# Antibody mutations at the surface of a Nonomuraea Ig-like domain

Target, an Ig-like domain-containing protein from Nonomuraea: MVGWCIAVLGAAMLAAPSTQAAGGYICVTGEFSQGRVSAENCAGNGLRDVTVIIWYGDAGTYTCRNATFYPLASHLEATGCAV

Starting antibody Fv: VH: QVQLVQSGAEVKKPGSSVKVSCKASGGTFGGYPVSWVRQAPGQGLEWMGWIIPILGITNYAQKFQGRVIITADESSNTAYMELNSLKSEDTAVYYCAKPRERVRDDSDAPPPPAMDIWGQGTMVTVSS VL: DIVLTQTPLSLPVSLGDQASISCRSSQSLEQYEFFIQLHWYLQKPGQSPKLLIYKASNRASGVPDRFSGSGSGTDFTLKISRVEAEDLGVYFCSQLGLGLLTTFGAGTKLELK

Structure prediction before any mutation:
């Protein structure tokens, strides 16, 4: 049973989660391969179910299940990504 | 073609606040930052900050940190810049600006990240 | 913050002259490794700024080929091969740095002698 979080909060968060709570990143460049995004010069936040927008390289908008942000390098590694 | 249309000129007293609007017309903001840039009379351009409207993420120039609040309302395609604790030095034209949408053409180059689309500017005058 | 220093601050010309405007950054822009995020804008009197050159050397759509940009590292140049009346105004360089922070140079006023 994976992903059992938040079921209790579903009704209370119905209006908000898809826009504000989901988190996201904007990145100057990035690569997308095999469901993974490795991206540079990023700004944003979020650990799960994030939107990642890449301007250059494998440019596009991705939805990713997991994200790790390295703030000193402004580097993002994300997994479970799809266009 | 996306155009940025800003709210009208304002005259304010020192110590008050101003909130300038910037509406995207003929399209949306897309996944691009909307920046706010000001220009005092006879002076250069000064970047204040940006917002990514679809993400709600903001970043501010250090000079304005704590005085500026940039927001967006996706349902109305409008971004806002609020500047608090106004001083006479804040008298300026305030612009919103964004990159052009990515355009595919013969070069295959992605659109520039530079501010290619500018609003018409909003004059804010702060005087006693 | 990265400081952009433009020279000259005022550039008097005659129509038909060649013009050259410099923008120097306090840090190498190539240290951000992906692109040179150095851009040039022209602001004509009473108008909003207009993008001329992006990423140091790429002309924006509709910009005449008499405008060219070059440079790398800390030193960047905008050249106008033959100045026309419509080119008069203030030229600004700008950069996009780490964290998507933007700064502008102070501007160079291109004006008739």
């Amino acid at each position: 049973m994976v992903g059992w979080c938040i079921a209790v909060l579903g009704a209370a968060m119905l209006a908000a989660p898809s826009t504000q709570a989901a988190g996201g990143y904007i990145c100057v460049t990035g690569e997308f391969s095999q469901g993974r995004v490795s991206a540079e010069n990023c700004a944003g936040n979020g650990l799960r179910d994030v939107t990642v927008i890449i301007w250059y390289g494998d440019a596009g908008t991705y939805t990713c299940r997991n994200a790790t942000f390295y703030p000193l390098a402004s580097h993002l590694e994300a997994t479970g990504c799809a266009v | 073609q996306v155009q940025l249309v800003q709210s009208g000129a304002e005259v304010k007293k020192p110590g008050s606040s101003v909130k300038v609007s910037c509406k995207a017309s003929g399209g949306t903001f897309g996944g691009y930052p909307v920046s706010w840039v000001r220009q005092a009379p006879g002076q250069g351009l000064e970047w204040m900050g940006w917002i990514i409207p679809i993400l709600g993420i903001t970043n501010y120039a250090q000079k304005f940190q704590g005085r500026v609040i940039i927001t967006a309302d996706e349902s109305s395609n409008t971004a806002y810049m609020e500047l608090n604790s106004l001083k006479s030095e804040d008298t300026a034209v305030y612009y919103c600006a964004k990159p052009r949408e990515r355009v595919r053409d013969d070069s295959d180059a992605p659109p520039p990240p530079a501010m290619d689309i500018w609003g018409q500017g909003t004059m804010v005058t702060v005087s006693s | 913050d990265i400081v952009l220093t433009q020279t000259p601050l005022s550039l008097p010309v005659s129509l038909g002259d060649q013009a050259s405007i410099s923008c120097r950054s306090s840090q190498s822009l190539e240290q951000y490794e992906f692109f040179i995020q150095l851009h040039w804008y022209l602001q004509k009197p009473g108008q909003s700024p207009k993008l001329l050159i992006y990423k140091a050397s790429n002309r924006a759509s509709g910009v005449p080929d008499r405008f060219s940009g070059s440079g790398s590292g800390t030193d960047f140049t905008l050249k106008i091969s033959r100045v026309e009346a419509e080119d008069l105004g203030v030229y600004f360089c700008s950069q996009l740095g780490l964290g998507l922070l933007t700064t502008f140079g102070a501007g160079t006023k291109l004006e008739l002698k």

Heavy- and light-chain residues carry the prefixes H: and L:, target residues have none, and numbering is sequential along each chain. All structures and outcomes are model predictions, untested by experiment.

The site spans target strands and loops. Initially, CDR-H2 covers the strand residues G24–I26, T51 and I53, while H:P33 and H:P113 meet the loop residue W55. CDR-L1 reaches V28, T29 and Y56, and the CDR-L3 backbone hydrogen-bonds to N41. Each step is compared with the parent sequence, the best design so far.

## 1. H:I54K

H:I54K leaves predicted affinity about unchanged and is not kept. The CDR-H2 isoleucine rests against I53, whereas lysine finds no lasting partner, suggesting that this hydrophobic contact contributes little.

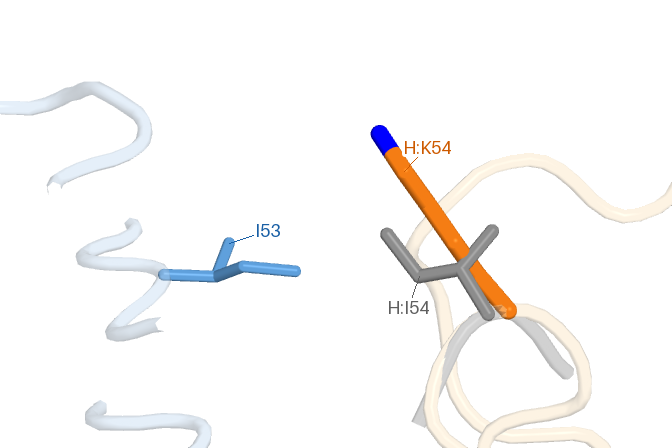
H:I54K beside I53, with the old side chain in gray, the new one in orange and target residues in blue. Each close-up shows one of several predicted models, with close polar atoms joined by dashes; a bond that most other predictions lack is treated as absent in the text.

## 2. L:G99Q

L:G99Q is predicted to strengthen binding and enters the parent sequence. The CDR-L3 glycine offers a backbone hydrogen bond to N41. Glutamine instead lies against F69, hydrogen-bonds to the P71 backbone and bonds to S74 through its own backbone. Its length and polar amide plausibly help it reach this neighboring patch.

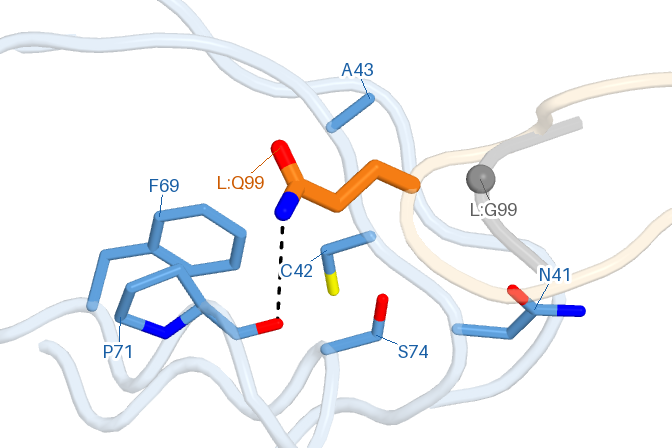
L:G99Q with N41, F69, P71 and S74.

## 3. H:A109L

With H:A109L, the design ranks about the same, so the parent sequence stands. Neither residue at this CDR-H3 position consistently reaches the target.

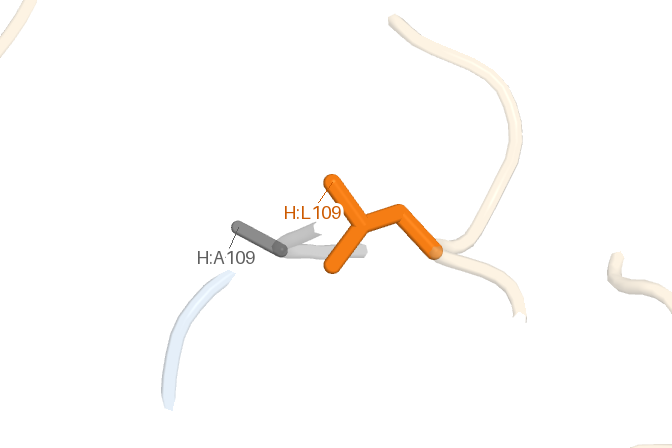
H:A109L, with the old binder overlaid on the new pose and no target residue near enough to draw.

## 4. H:Y32M, H:P33E, H:P113A and L:F35L

Together, H:Y32M, H:P33E, H:P113A and L:F35L are predicted to bind far worse and are discarded. Contact with W55 becomes marginal at H:32 and H:113, while H:E33 still meets W55 and L:L35 still meets T29. Thinner packing and a new charge beside the tryptophan could both be costly, but no individual effect is isolated.

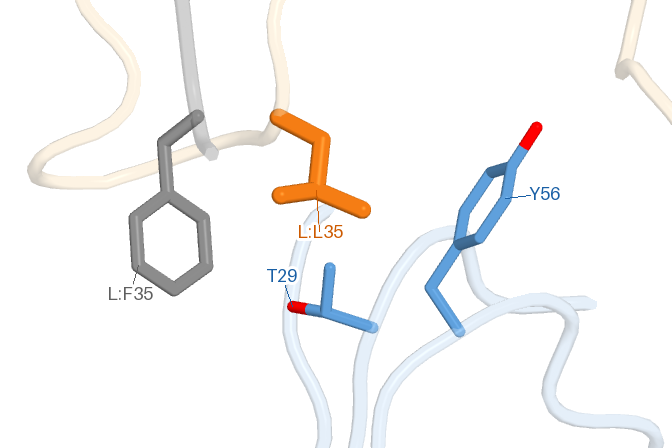
L:F35L with T29 and Y56.

## 5. L:G97N

L:G97N lowers predicted affinity and is dropped. Glycine only grazes N41, and asparagine makes no persistent contact. Although L:L98 gains N41, L:Q99 loses F69 and S74, and L:L100 loses A43. Glycine may permit a CDR-L3 conformation that positions these neighbors.

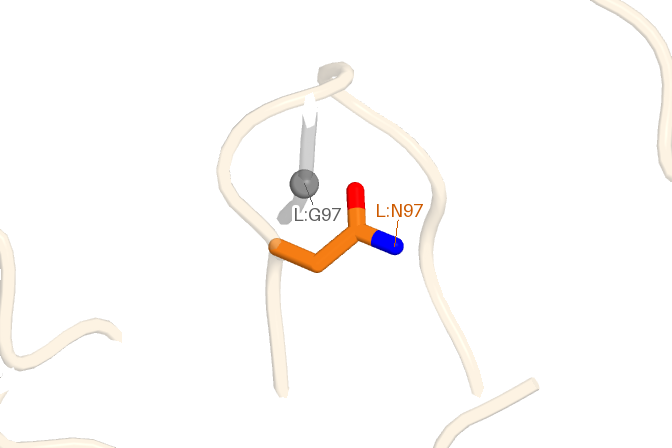
L:G97N, with no target residue near enough to draw.

## 6. H:I52R

H:I52R ranks far lower and is rejected. The CDR-H2 isoleucine sits against I26, but the arginine variant cannot be placed reliably on the target. Its contacts are therefore unknown, although a long, charged side chain probably suits this nonpolar spot poorly.

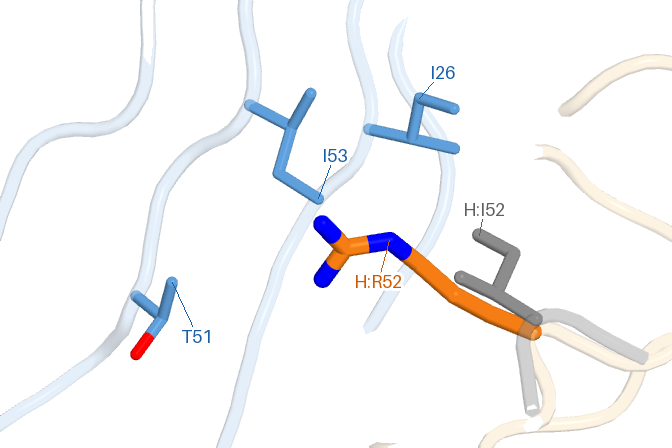
H:I52R overlaid on the earlier design's pose, with I26, T51 and I53.

## 7. H:I52V, H:L55Y, H:P99I and L:L100N

Combining H:I52V, H:L55Y, H:P99I and L:L100N gives much lower predicted affinity, and none is carried forward. H:V52 retains I26 and adds I53, H:Y55 trades G24 for T61, and H:99 stays out of steady contact. L:N100 hydrogen-bonds to the I26 and N41 backbones, where leucine lay against N41 and A43. Elsewhere, H:W50 gains I26 and L:Q99 loses F69. The new hydrogen bonds may not repay the cost of burying an amide, but the loss cannot be assigned to one mutation.

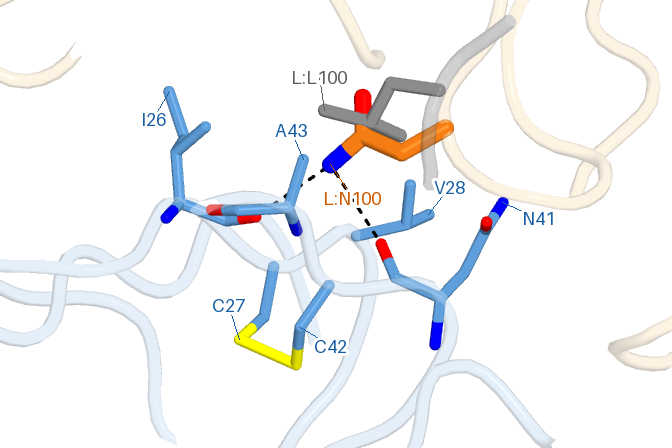
L:L100N with I26, N41, C42 and A43.

## 8. H:I52T

The H:I52T variant is predicted to bind worse and is set aside. Threonine preserves the I26 contact, while L:Q99 loses F69. Like isoleucine, threonine is β-branched, but its hydroxyl is probably unfavorable against a hydrocarbon side chain.

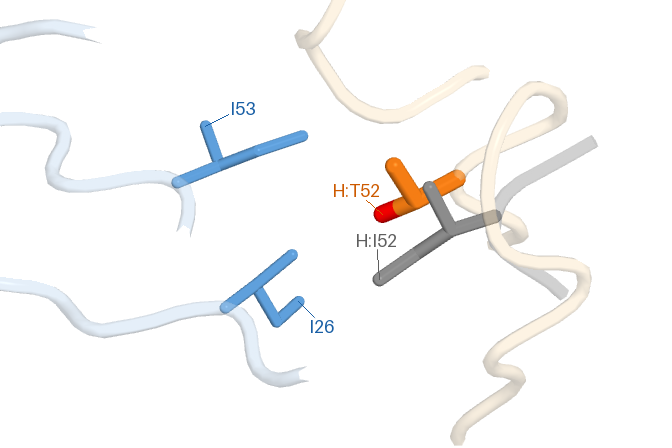
H:I52T with I26 and I53.

## 9. H:I54K, H:A109L, H:P113F and L:Y32F

The combination of H:I54K, H:A109L, H:P113F and L:Y32F ranks higher and becomes the parent sequence. The antibody repositions, with H:F113 meeting I26 where proline met W55, and H:P33 making the same switch. H:L109, previously an unengaged alanine, lies against W55 and forms a backbone hydrogen bond to Y56. H:P112 gains W55, and H:P110 exchanges packing against Y56 for a backbone hydrogen bond to W55. H:K54 only brushes T61, L:32 remains without a stable partner, and L:Q99 loses F69.

Closer engagement of W55 and Y56 by CDR-H3 plausibly explains the gain. H:I54K and H:A109L were each neutral alone, which points to the other mutations or to a joint effect.

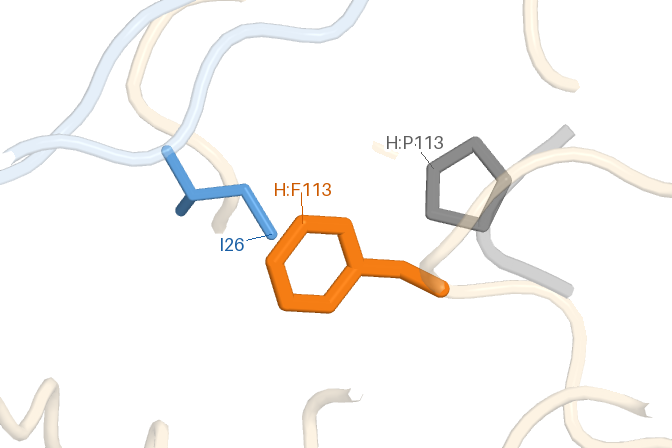
H:P113F beside I26, with the old binder overlaid on the new pose.

## 10. H:L109R

H:L109R is predicted to bind about equally well, and leucine stays. Arginine keeps the W55 packing and the backbone bond to Y56. It also hydrogen-bonds to the W55 backbone, but H:R102 loses its own bond there, so the changes may cancel.

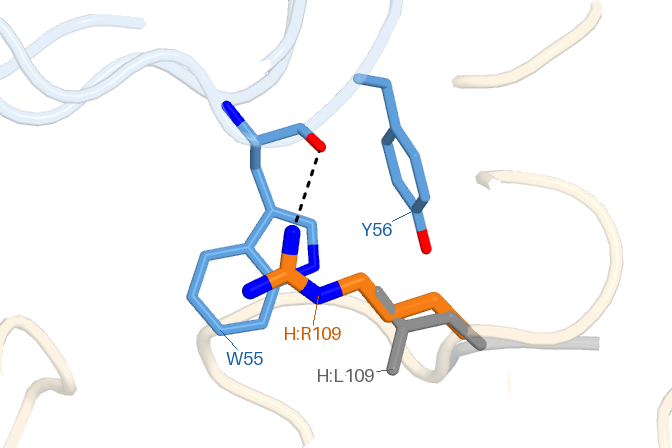
H:L109R with W55 and Y56.

## 11. H:I57F

Predicted affinity is lower with H:I57F, which is not retained. The CDR-H2 isoleucine contacts Y25, whereas phenylalanine lies over A43, G44 and N45, and H:P33 loses I26. The larger ring may displace packing along the Y25–I26 strand.

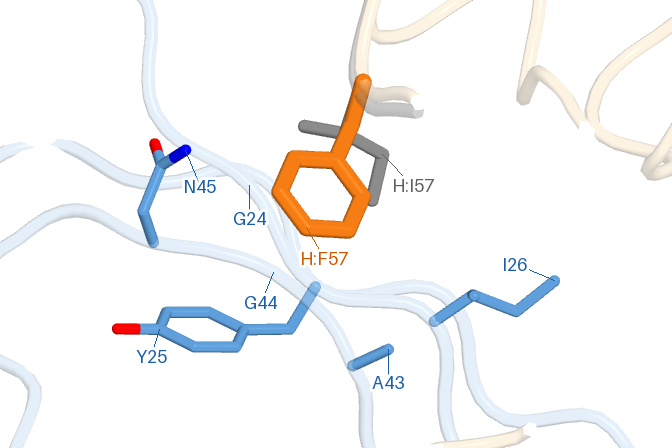
H:I57F with Y25, I26, A43, G44 and N45.

## 12. H:P112L

H:P112L is predicted to weaken binding, so proline remains. Leucine extends this CDR-H3 contact from W55 to I26 and V28, but the binding orientation changes. H:P33 loses I26, H:P99 loses W55 and H:P111 loses Y56. Proline's rigidity or compactness may support the wider interface.

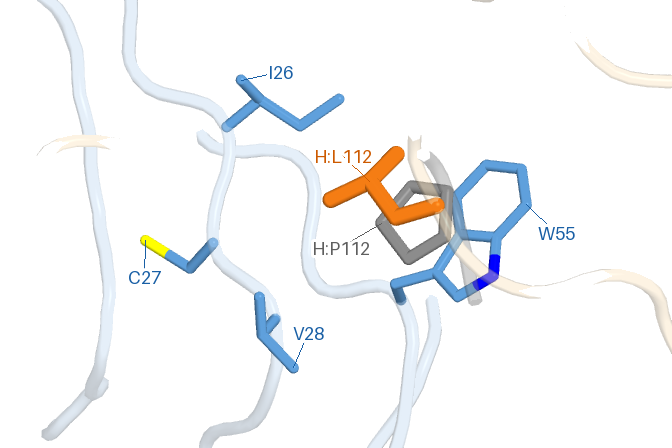
H:P112L with I26, V28 and W55.

## 13. H:Y32A

H:Y32A is predicted to bind better and joins the parent sequence. Alanine in CDR-H1 still touches W55, as tyrosine did, and the backbone bond to S74 passes from L:L98 to L:Q99. The aromatic ring appears dispensable, but the contacts do not explain the improvement.

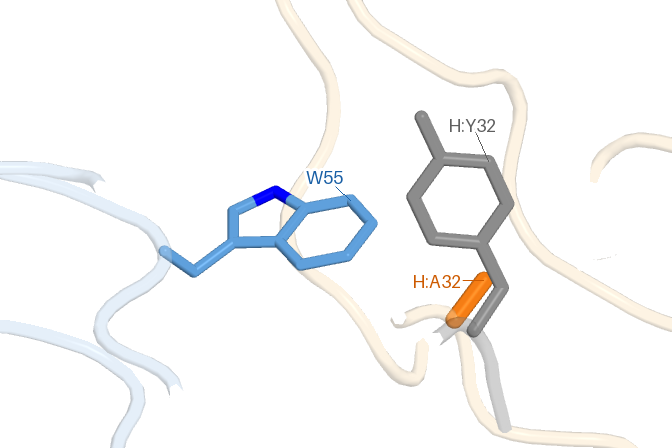
H:Y32A beside W55.

## 14. H:I57S

H:I57S ranks about level with the parent sequence and is not adopted. Serine replaces isoleucine's packing against G24 and Y25 with a hydrogen bond to the G24 backbone, apparently an even trade.

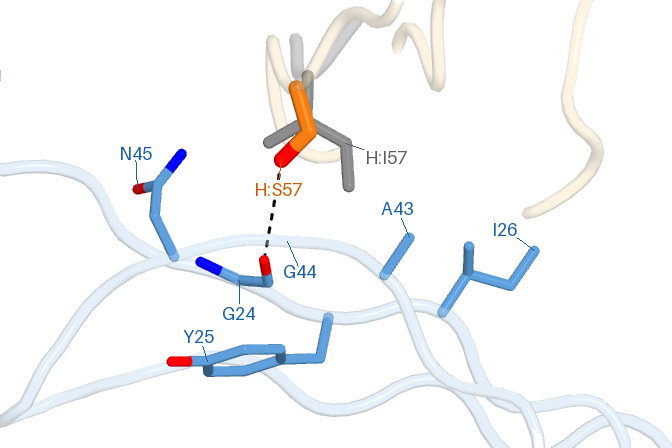
H:I57S with G24, Y25 and I26.

## 15. H:I52V

On its own, H:I52V raises predicted affinity and is kept. Valine maintains the I26 contact, and H:W50 now also reaches I26. Removing one carbon may let the tryptophan approach without introducing threonine's polarity. The loss in step 7 thus probably reflects the accompanying mutations or the earlier pose.

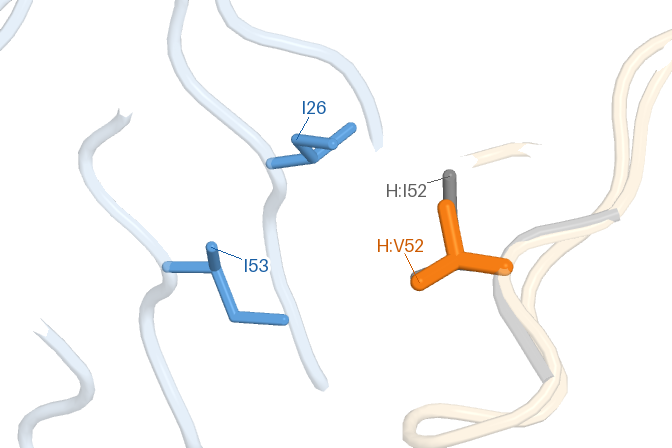
H:I52V with I26 and I53.

## Final design

The best design carries H:Y32A, H:I52V, H:I54K, H:A109L, H:P113F, L:Y32F and L:G99Q. It is predicted to bind far better than the starting antibody, with a confidently modelled interface.

Final sequence: VH: QVQLVQSGAEVKKPGSSVKVSCKASGGTFGGAPVSWVRQAPGQGLEWMGWIVPKLGITNYAQKFQGRVIITADESSNTAYMELNSLKSEDTAVYYCAKPRERVRDDSDLPPPFAMDIWGQGTMVTVSS VL: DIVLTQTPLSLPVSLGDQASISCRSSQSLEQFEFFIQLHWYLQKPGQSPKLLIYKASNRASGVPDRFSGSGSGTDFTLKISRVEAEDLGVYFCSQLGLQLLTTFGAGTKLELK

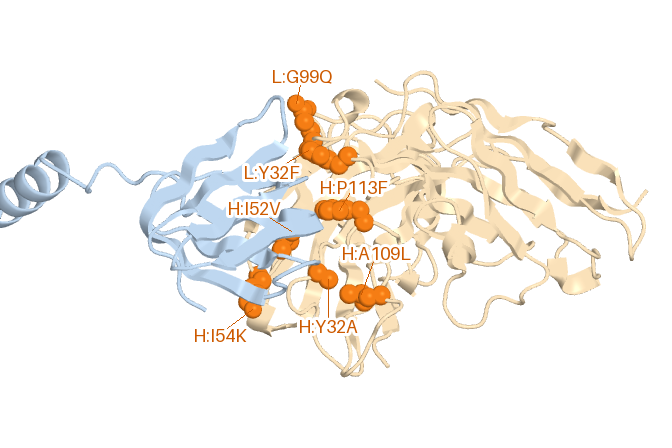
The final complex, with the target in pale blue, the binder in pale orange and side chains that differ from the start as orange spheres.

## What the target wants from a binder

The predictions favor nonpolar packing around I26, supplied by H:P33, H:W50 and a small aliphatic residue at H:52, where valine does best. H:L55 extends this coverage to T51 and I53. W55 and Y56 suit a proline-rich CDR-H3 that combines packing with backbone hydrogen bonds, with alanine sufficient at H:32.

On the light chain, L:F35 covers T29 and Y56, and L:L100 covers N41–A43. Glycine is favored at L:97 and glutamine at L:99, although neither L:Q99 nor H:F113 shows a steady contact in the final model. H:54 accepts isoleucine or lysine, H:57 isoleucine or serine, and H:109 leucine or arginine.

The predictions disfavor polar or charged residues at H:52, phenylalanine at H:57, asparagine at L:97 and leucine at H:112. Extra contacts at one position appear unhelpful when they cost the surrounding residues their hold on I26 and W55.